User: The target is the UDP-binding domain of a UDP-glucose/GDP-mannose dehydrogenase family protein from Actinomycetes, and the binder is a nanobody.

Target: MLLLGASYKPNIADTRETPALPVASGLLKSGADVVYHDPNVPEFAVGERELDRVERVEDGLREADLAILLQDHACYDPVRLVASRCLLLDTRGKLAGENIRHL

Starting nanobody: QVQLVESGGGLVRTGGSLRLSCAASGSESPILYFKWYRQAPGLQREWIATILIGNVPYYASSVEGRFTGSRENEETVYLYLNNLEPEDTAVYYCEVLELKRLAEYWGQGTQVTVSS

Here is the predicted structure of the unmutated complex.
């Protein structure tokens, strides 16, 4: 599982009140492997567990079974996200494509 | 295979409340989300809420503030319908996405009727 966007607001490093926290917690409790990407959040923990950070979105999308777009940072290019082969849940309503699932 | 059963529908007066439930069984892996849709006669299905893993809710603007979705546990979600109006009359459906198979499942629906 790849989480895109760990911060509460676009292009901000603040992770307080982020949806990434409860989503990651639920996935970890379910036994999923969870990694994240965020351009502004170098470290992200759920309780005492620090999540592995993906440096490049493309590498994370290649390896993930499912990606979840939780925050729409400027670095997330819609064309490149859709062009990936990764199944992607779009919680921001920004993407359209065969591999895109919506809320 | 996952089987879904919606329940809790009924007849209520304007301003009334109902609690719908969606129970999923037979899943071999965690459920990523529970979605609620509704369909009134002669209209297209309307998305109304999604409750994502970790109990993270999202709502359509038409119901935000009146409806509340919450996971009871990993297999059951509730949708609390408050301040109901006649326009809320519809069959309410639940849909889930199972993580391992990335497969979607849906139920038979539960009827909600709001009288003036």
């Amino acid at each position: 599982m790849l989480l895109l966007g760990a911060s509460y607001k676009p292009n901000i490093a603040d992770t307080r009140e982020t949806p990434a926290l409860p989503v990651a917690s639920g996935l970890l409790k379910s036994g999923a492997d969870v990694v994240y990407h965020d351009p502004n959040v170098p470290e992200f923990a759920v309780g005492e567990r620090e999540l592995d950070r993906v440096e490049r979105v493309e590498d994370g999308l290649r390896e993930a079974d499912l990606a979840i777009l939780l925050q729409d940072h400027a670095c997330y290019d819609p064309v490149r996200l859709v062009a990936s082969r990764c199944l992607l849940l779009d919680t921001r309503g920004k993407l359209a494509g065969e591999n895109i699932r919506h809320l | 295979q996952v089987q879904l059963v919606e329940s809790g529908g009924g007849l209520v007066r304007t301003g009334g409340s109902l609690r719908l439930s969606c129970a999923a069984s037979g899943s071999e892996s965690p459920i990523l989300y529970f979605k609620w849709y509704r369909q009134a006669p002669g209209l297209q299905r309307e998305w109304i809420a999604t409750i994502l893993i970790g109990n993270v809710p999202y709502y359509a603007s038409s119901v935000e503030g009146r409806f509340t979705g919450s996971r009871e546990n990993e297999e059951t979600v509730y949708l609390y319908l408050n301040n109901l109006e006649p326009e809320d009359t519809a069959v309410y459906y639940c849909e889930v996405l199972e993580l391992k198979r990335l497969a979607e499942y849906w139920g038979q629906g539960t009827q909600v009727t709001v009288s003036s």

What is the site like?

Expert: It is largely nonpolar. The target's P19, P22, V23, G26, L27 and S30 are helical; M1, L66, I68 and L89 lie in strands; and D65, L87, T91, R101, H102 and L103 sit in loops. Numbering is sequential along each chain, not an antibody scheme. All structures and outcomes here are computed, not measured, so real binding may differ.

User: What does the first round's swap, Y33W in CDR1, do?

Expert: Predicted affinity decreases, so the starting design remains the current lead. Tyrosine and tryptophan both rest against the target's L89. The contacts don't explain the loss, though the larger ring may fit less comfortably.

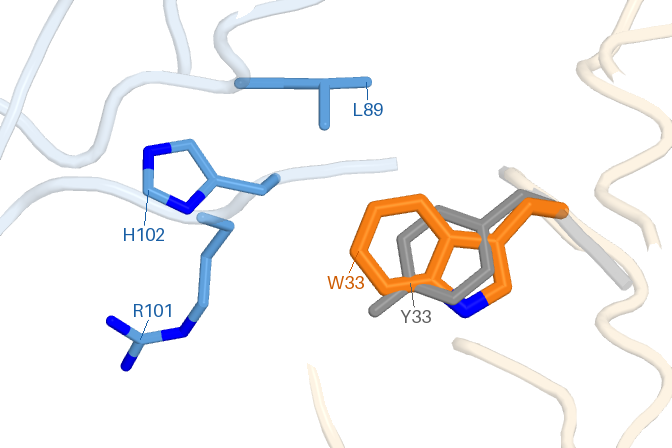
Y33W near the target's L89, R101 and H102, with the old side chain gray, the new one orange and target residues blue. Dashes in these pictures mark polar contacts in a single prediction; some don't hold up in repeat predictions, and the text doesn't count them.

User: And L99E, in CDR3?

Expert: The predicted effect is negative, and leucine stays. It grazes the target's M1, L27 and L66, whereas glutamate settles against M1 alone. A charge is probably unwelcome among these nonpolar side chains.

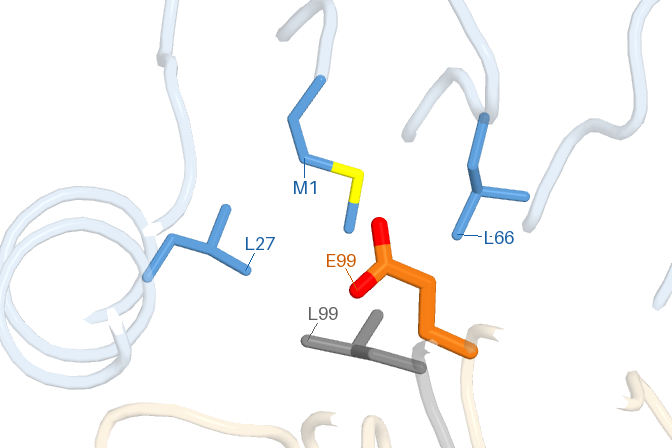
L99E with the target's M1, L27 and L66.

User: What about L52R, in CDR2?

Expert: This variant is predicted to bind far more weakly and is dropped. Leucine lies against the target's V23, but with arginine the nanobody cannot be placed reliably. A long, charged side chain likely suits this greasy surface poorly.

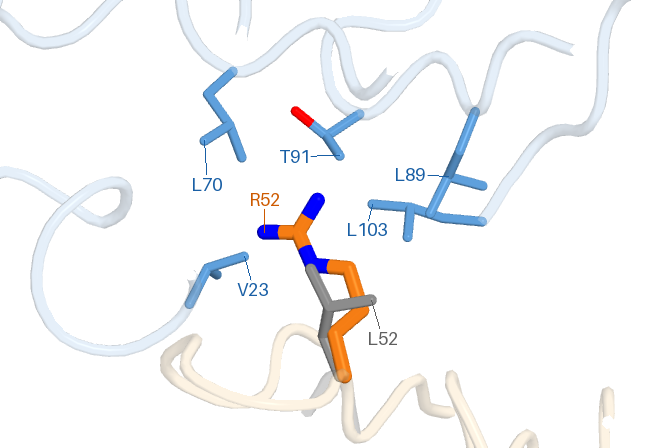
L52R laid onto the earlier design's pose, with the target's V23, L89, T91 and L103.

User: How does P30S in CDR1 fare?

Expert: Predicted affinity increases, making this the current lead. Proline sits against the target's S30, which the new serine only brushes. Less contact hardly explains a gain; perhaps releasing proline's backbone constraint helps the loop settle.

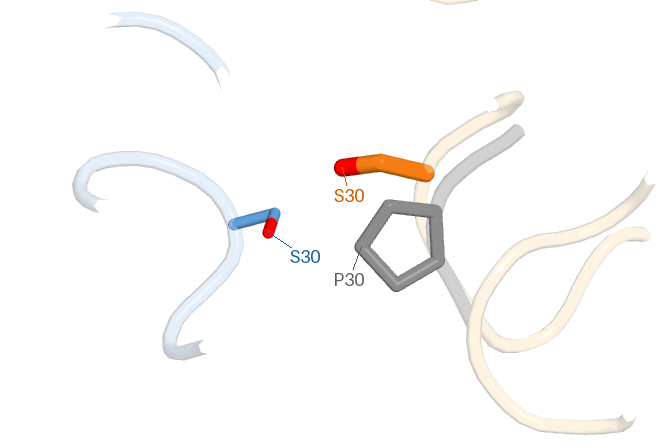
P30S beside the target's S30.

User: What happens with Y33N?

Expert: Predicted affinity decreases, and the swap is discarded. Asparagine scarcely reaches the target's L89, which tyrosine covers. A hydrogen bond appears between the binder's S30 and the target's S30, but seemingly cannot replace that nonpolar contact.

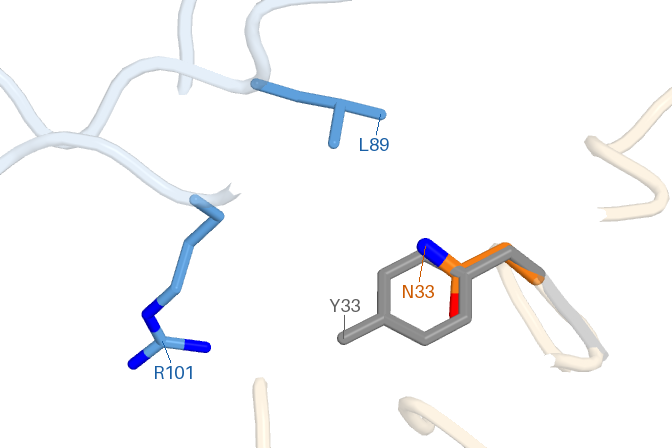
Y33N with the target's L89 and R101.

User: And S30H/T50V/Y58S, across CDR1 and CDR2?

Expert: The predicted effect is strongly negative, so none is kept. In the current lead, the binder's T50 and Y58 both meet the target's L103, and Y58 also meets T91. The variant has no dependable modelled arrangement. Removing the aromatic ring could be costly, but the swaps cannot be judged separately.

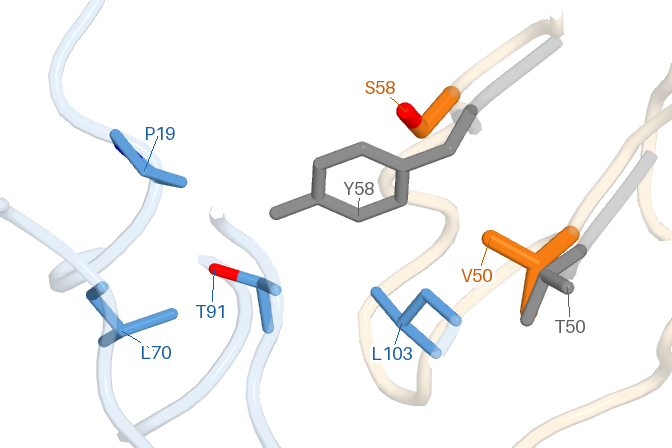
Y58S and T50V with the target's P19, T91 and L103.

User: What does K100R in CDR3 do?

Expert: Predicted affinity is essentially unchanged, and lysine stays. Neither side chain engages the target consistently, and both are positively charged. The hydrogen bond between the two chains' S30 residues appears again, without evident benefit.

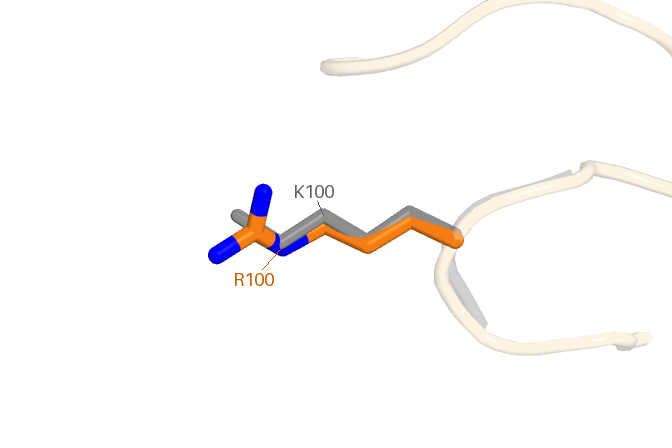
K100R, with no target residue close enough to be drawn.

User: What about T50Y?

Expert: Predicted affinity decreases sharply, so threonine stays. Tyrosine still touches the target's L103, but the binder's K35 loses its contact with that leucine, even as the serine-to-serine hydrogen bond forms. The bulky ring may crowd its neighbours around L103.

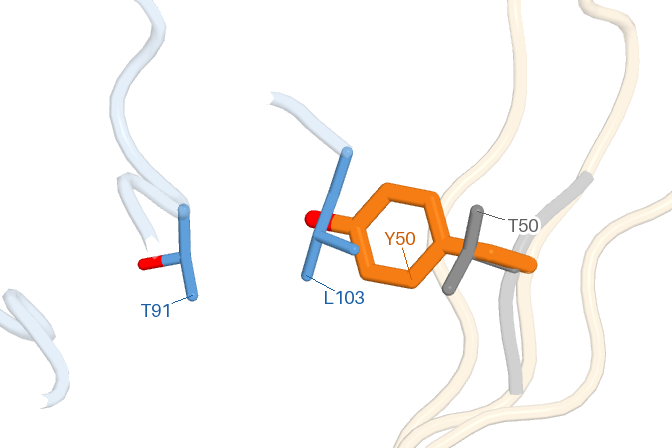
T50Y with the target's T91 and L103.

User: And I53E, in CDR2?

Expert: It is predicted to bind more weakly and is set aside. Glutamate keeps isoleucine's contacts with the target's G26 and L27. It also hydrogen-bonds to the target's S30, as does the binder's S30. The cost of pulling a charge out of water onto a mostly nonpolar helix probably outweighs those bonds.

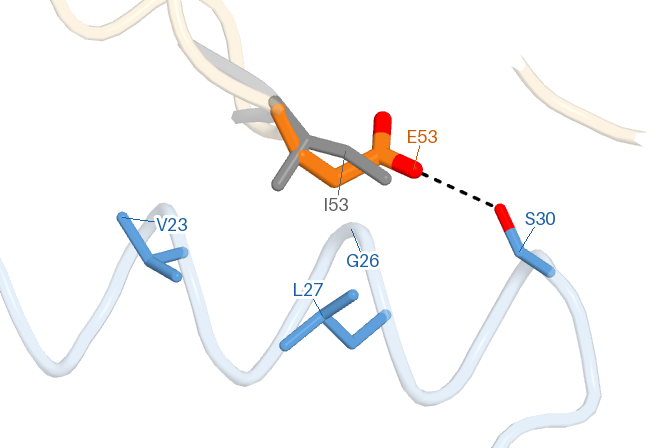
I53E with the target's V23, G26, L27 and S30.

User: How does L102R in CDR3 turn out?

Expert: The predicted effect is neutral, and the current lead holds. Leucine contacts the target's L66 and L87. Arginine keeps L87 but exchanges L66 for a salt bridge with the target's D65, apparently an even trade.

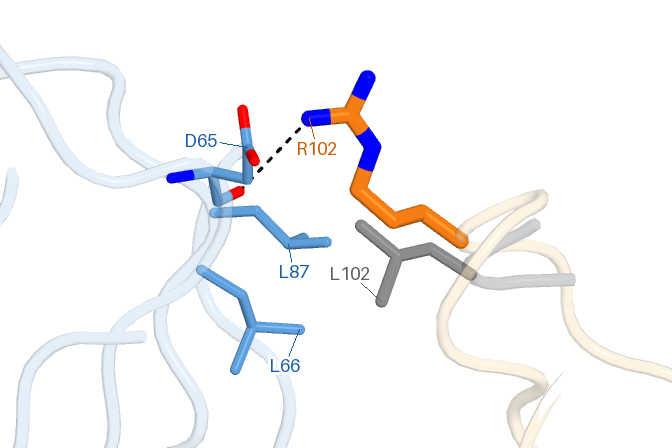
L102R with the target's D65, L66 and L87.

User: What about P57L, in CDR2?

Expert: Predicted affinity hardly moves, so proline remains. Neither residue makes lasting contact with the target, so the added nonpolar bulk presumably has nothing to cover.

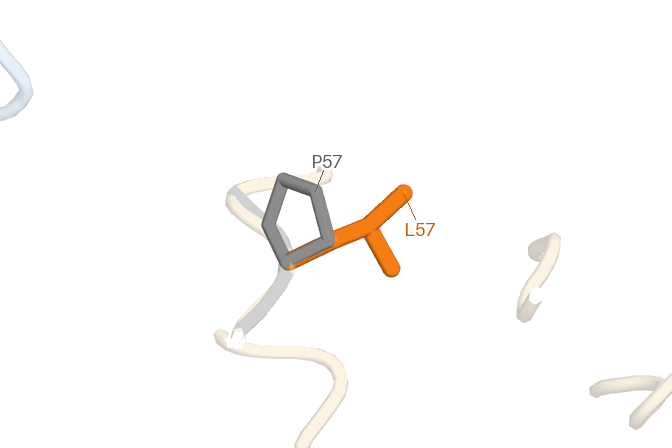
P57L, with no target residue near enough to show.

User: And E28S/Y58F/L97F, one in each CDR?

Expert: This variant is predicted to bind about as tightly as the current lead and is not adopted. Binder position 28 stays out of contact. F58 keeps the target's L103 but loses T91, and position 97 goes from skimming the target's R101 to skimming L87. The Y58 hydroxyl looks dispensable, though the swaps could offset each other.

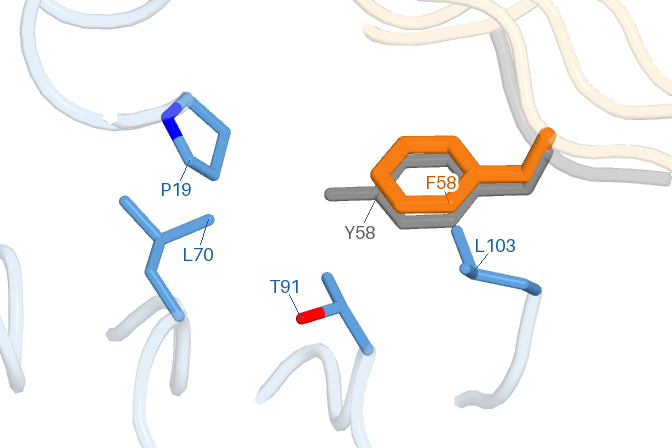
Y58F with the target's P19, T91 and L103.

User: What does Y33M do?

Expert: The predicted effect is positive, and this becomes the current lead. Methionine meets the target's L89, just as tyrosine does. With tryptophan and asparagine both unfavorable, a flexible nonpolar chain may mould to that leucine better than either a rigid ring or a short polar group.

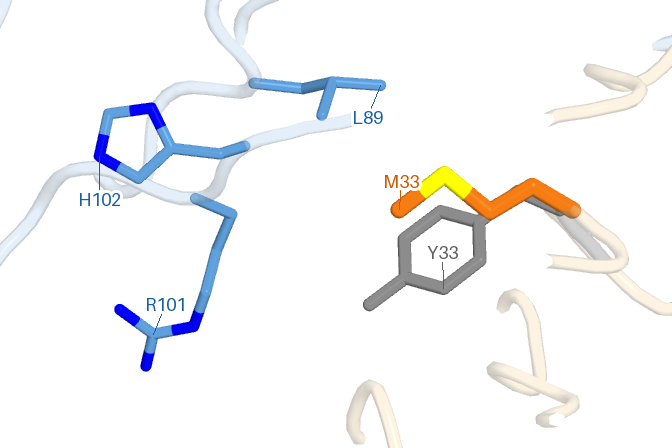
Y33M with the target's L89, R101 and H102.

User: What about L32I/I53L/L99G?

Expert: Predicted affinity decreases greatly, and all are rejected. In the current lead, L32 lightly touches the target's L66 and L89, I53 covers G26 and L27, and L99 meets M1 and L27. The variant's position on the target is uncertain. Glycine removes a side chain and the other swaps shift branching, so the nonpolar fit may suffer in several places.

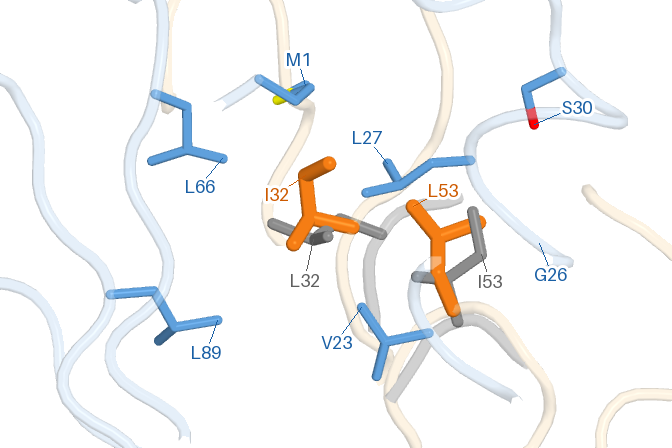
I53L and L32I with the target's G26, L27, L66 and L89.

User: And S30Y/K35F/Y58W?

Expert: The nanobody is predicted to bind much more weakly, so the current lead stands. No reliable complex emerges. Phenylalanine cannot make K35's hydrogen bond to the backbone of the target's H102, S30Y replaces a serine bonded to the target's S30, and tryptophan adds bulk near the target's L103. Any of these could contribute.

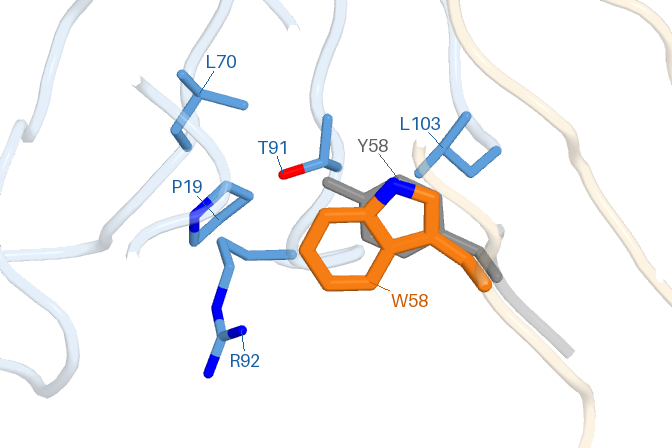
Y58W with the target's P19, T91 and L103.

User: How does L52D fare?

Expert: The predicted effect is heavily negative, and leucine is retained. As with arginine, the model finds no convincing placement. Since both charges do badly, the position facing the target's V23 probably needs a nonpolar side chain.

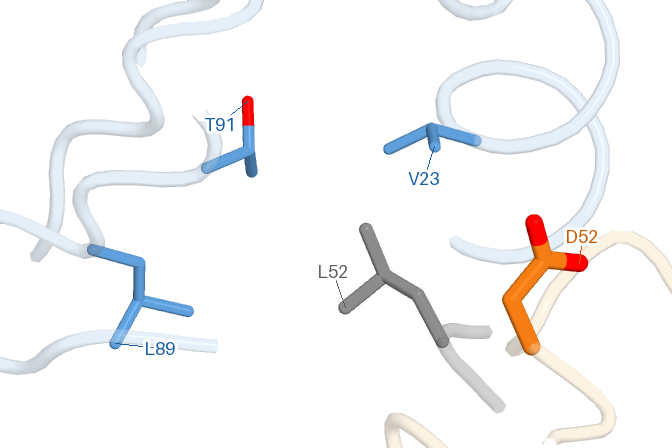
L52D with the target's V23, L89 and T91.

User: What about V56L/L97F/K100R, in CDR2 and CDR3?

Expert: This variant is predicted to bind more tightly and becomes the current lead. V56 touches the target's P22 and V23, whereas L56 reaches P19 and P22. F97 grazes the target's L87 and R101, and R100 stays clear.

Elsewhere, the binder's L32, L52 and I53 gain contact with the target's L89, L103 and V23, respectively, while its Y58, L99 and L102 lose T91, M1 and L66. K100R alone and the earlier combination containing L97F were neutral, making V56L a plausible contributor, but no variant isolates it.

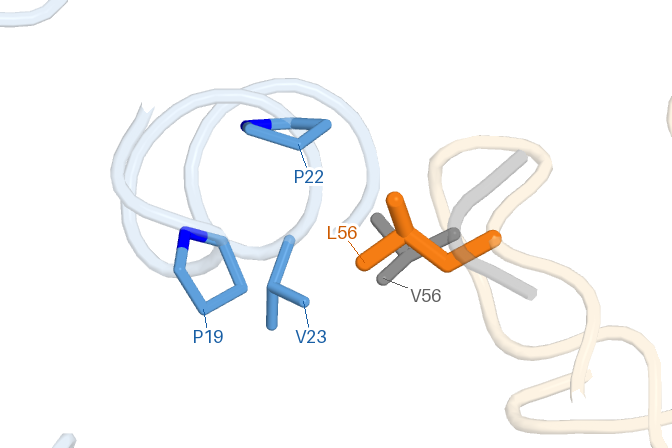
V56L with the target's P19, P22 and V23.

User: And E104D, in CDR3?

Expert: Predicted affinity stays about level, so glutamate is kept. Either acid forms a salt bridge with the target's R101, suggesting that its length matters little. The binder's F97 moves against R101, while its L99 and L102 lose the target's L27 and D65, respectively.

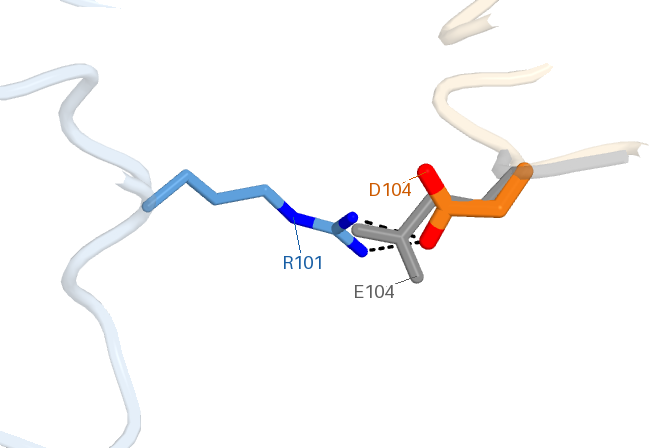
E104D with the target's R101.

User: Which design is best overall?

Expert: It is the current lead, carrying P30S/Y33M/V56L/L97F/K100R. It is predicted to bind far more tightly than the starting nanobody, with a confidently modelled interface.

Final nanobody: QVQLVESGGGLVRTGGSLRLSCAASGSESSILMFKWYRQAPGLQREWIATILIGNLPYYASSVEGRFTGSRENEETVYLYLNNLEPEDTAVYYCEVFELRRLAEYWGQGTQVTVSS

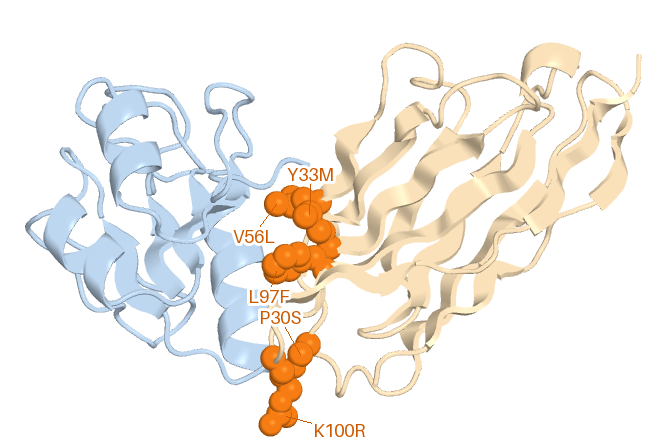
The whole final complex, with the target pale blue, the binder pale orange and the side chains that differ from the start as orange spheres.

User: What does this target want from a binder?

Expert: The predictions favor well-fitted nonpolar side chains. The binder's L52, I53, L56 and L99 cover the target's helix from P19 to L27, and L32 and M33 meet the target's L89. Methionine does best among the residues tried at 33, and serine is preferred to proline at 30.

The target's L103 is surrounded by the binder's K35, framework W47, T50, L52 and Y58. The favored arrangement has a small residue at 50 and a ring at 58, although the ring's role is never isolated.

Polar groups fit where they have partners: the binder's K35 with the target's H102 backbone, and either acid at binder position 104 with the target's R101. Binder position 102, near the target's D65 and L87, accepts leucine or arginine, while the swaps tried alone at 57 and 100 matter little.

The predictions argue against either charge at binder position 52, glutamate at 53 or 99, tyrosine at 50, and tryptophan or asparagine at 33. An added hydrogen bond or salt bridge is not expected to help when it costs nonpolar fit.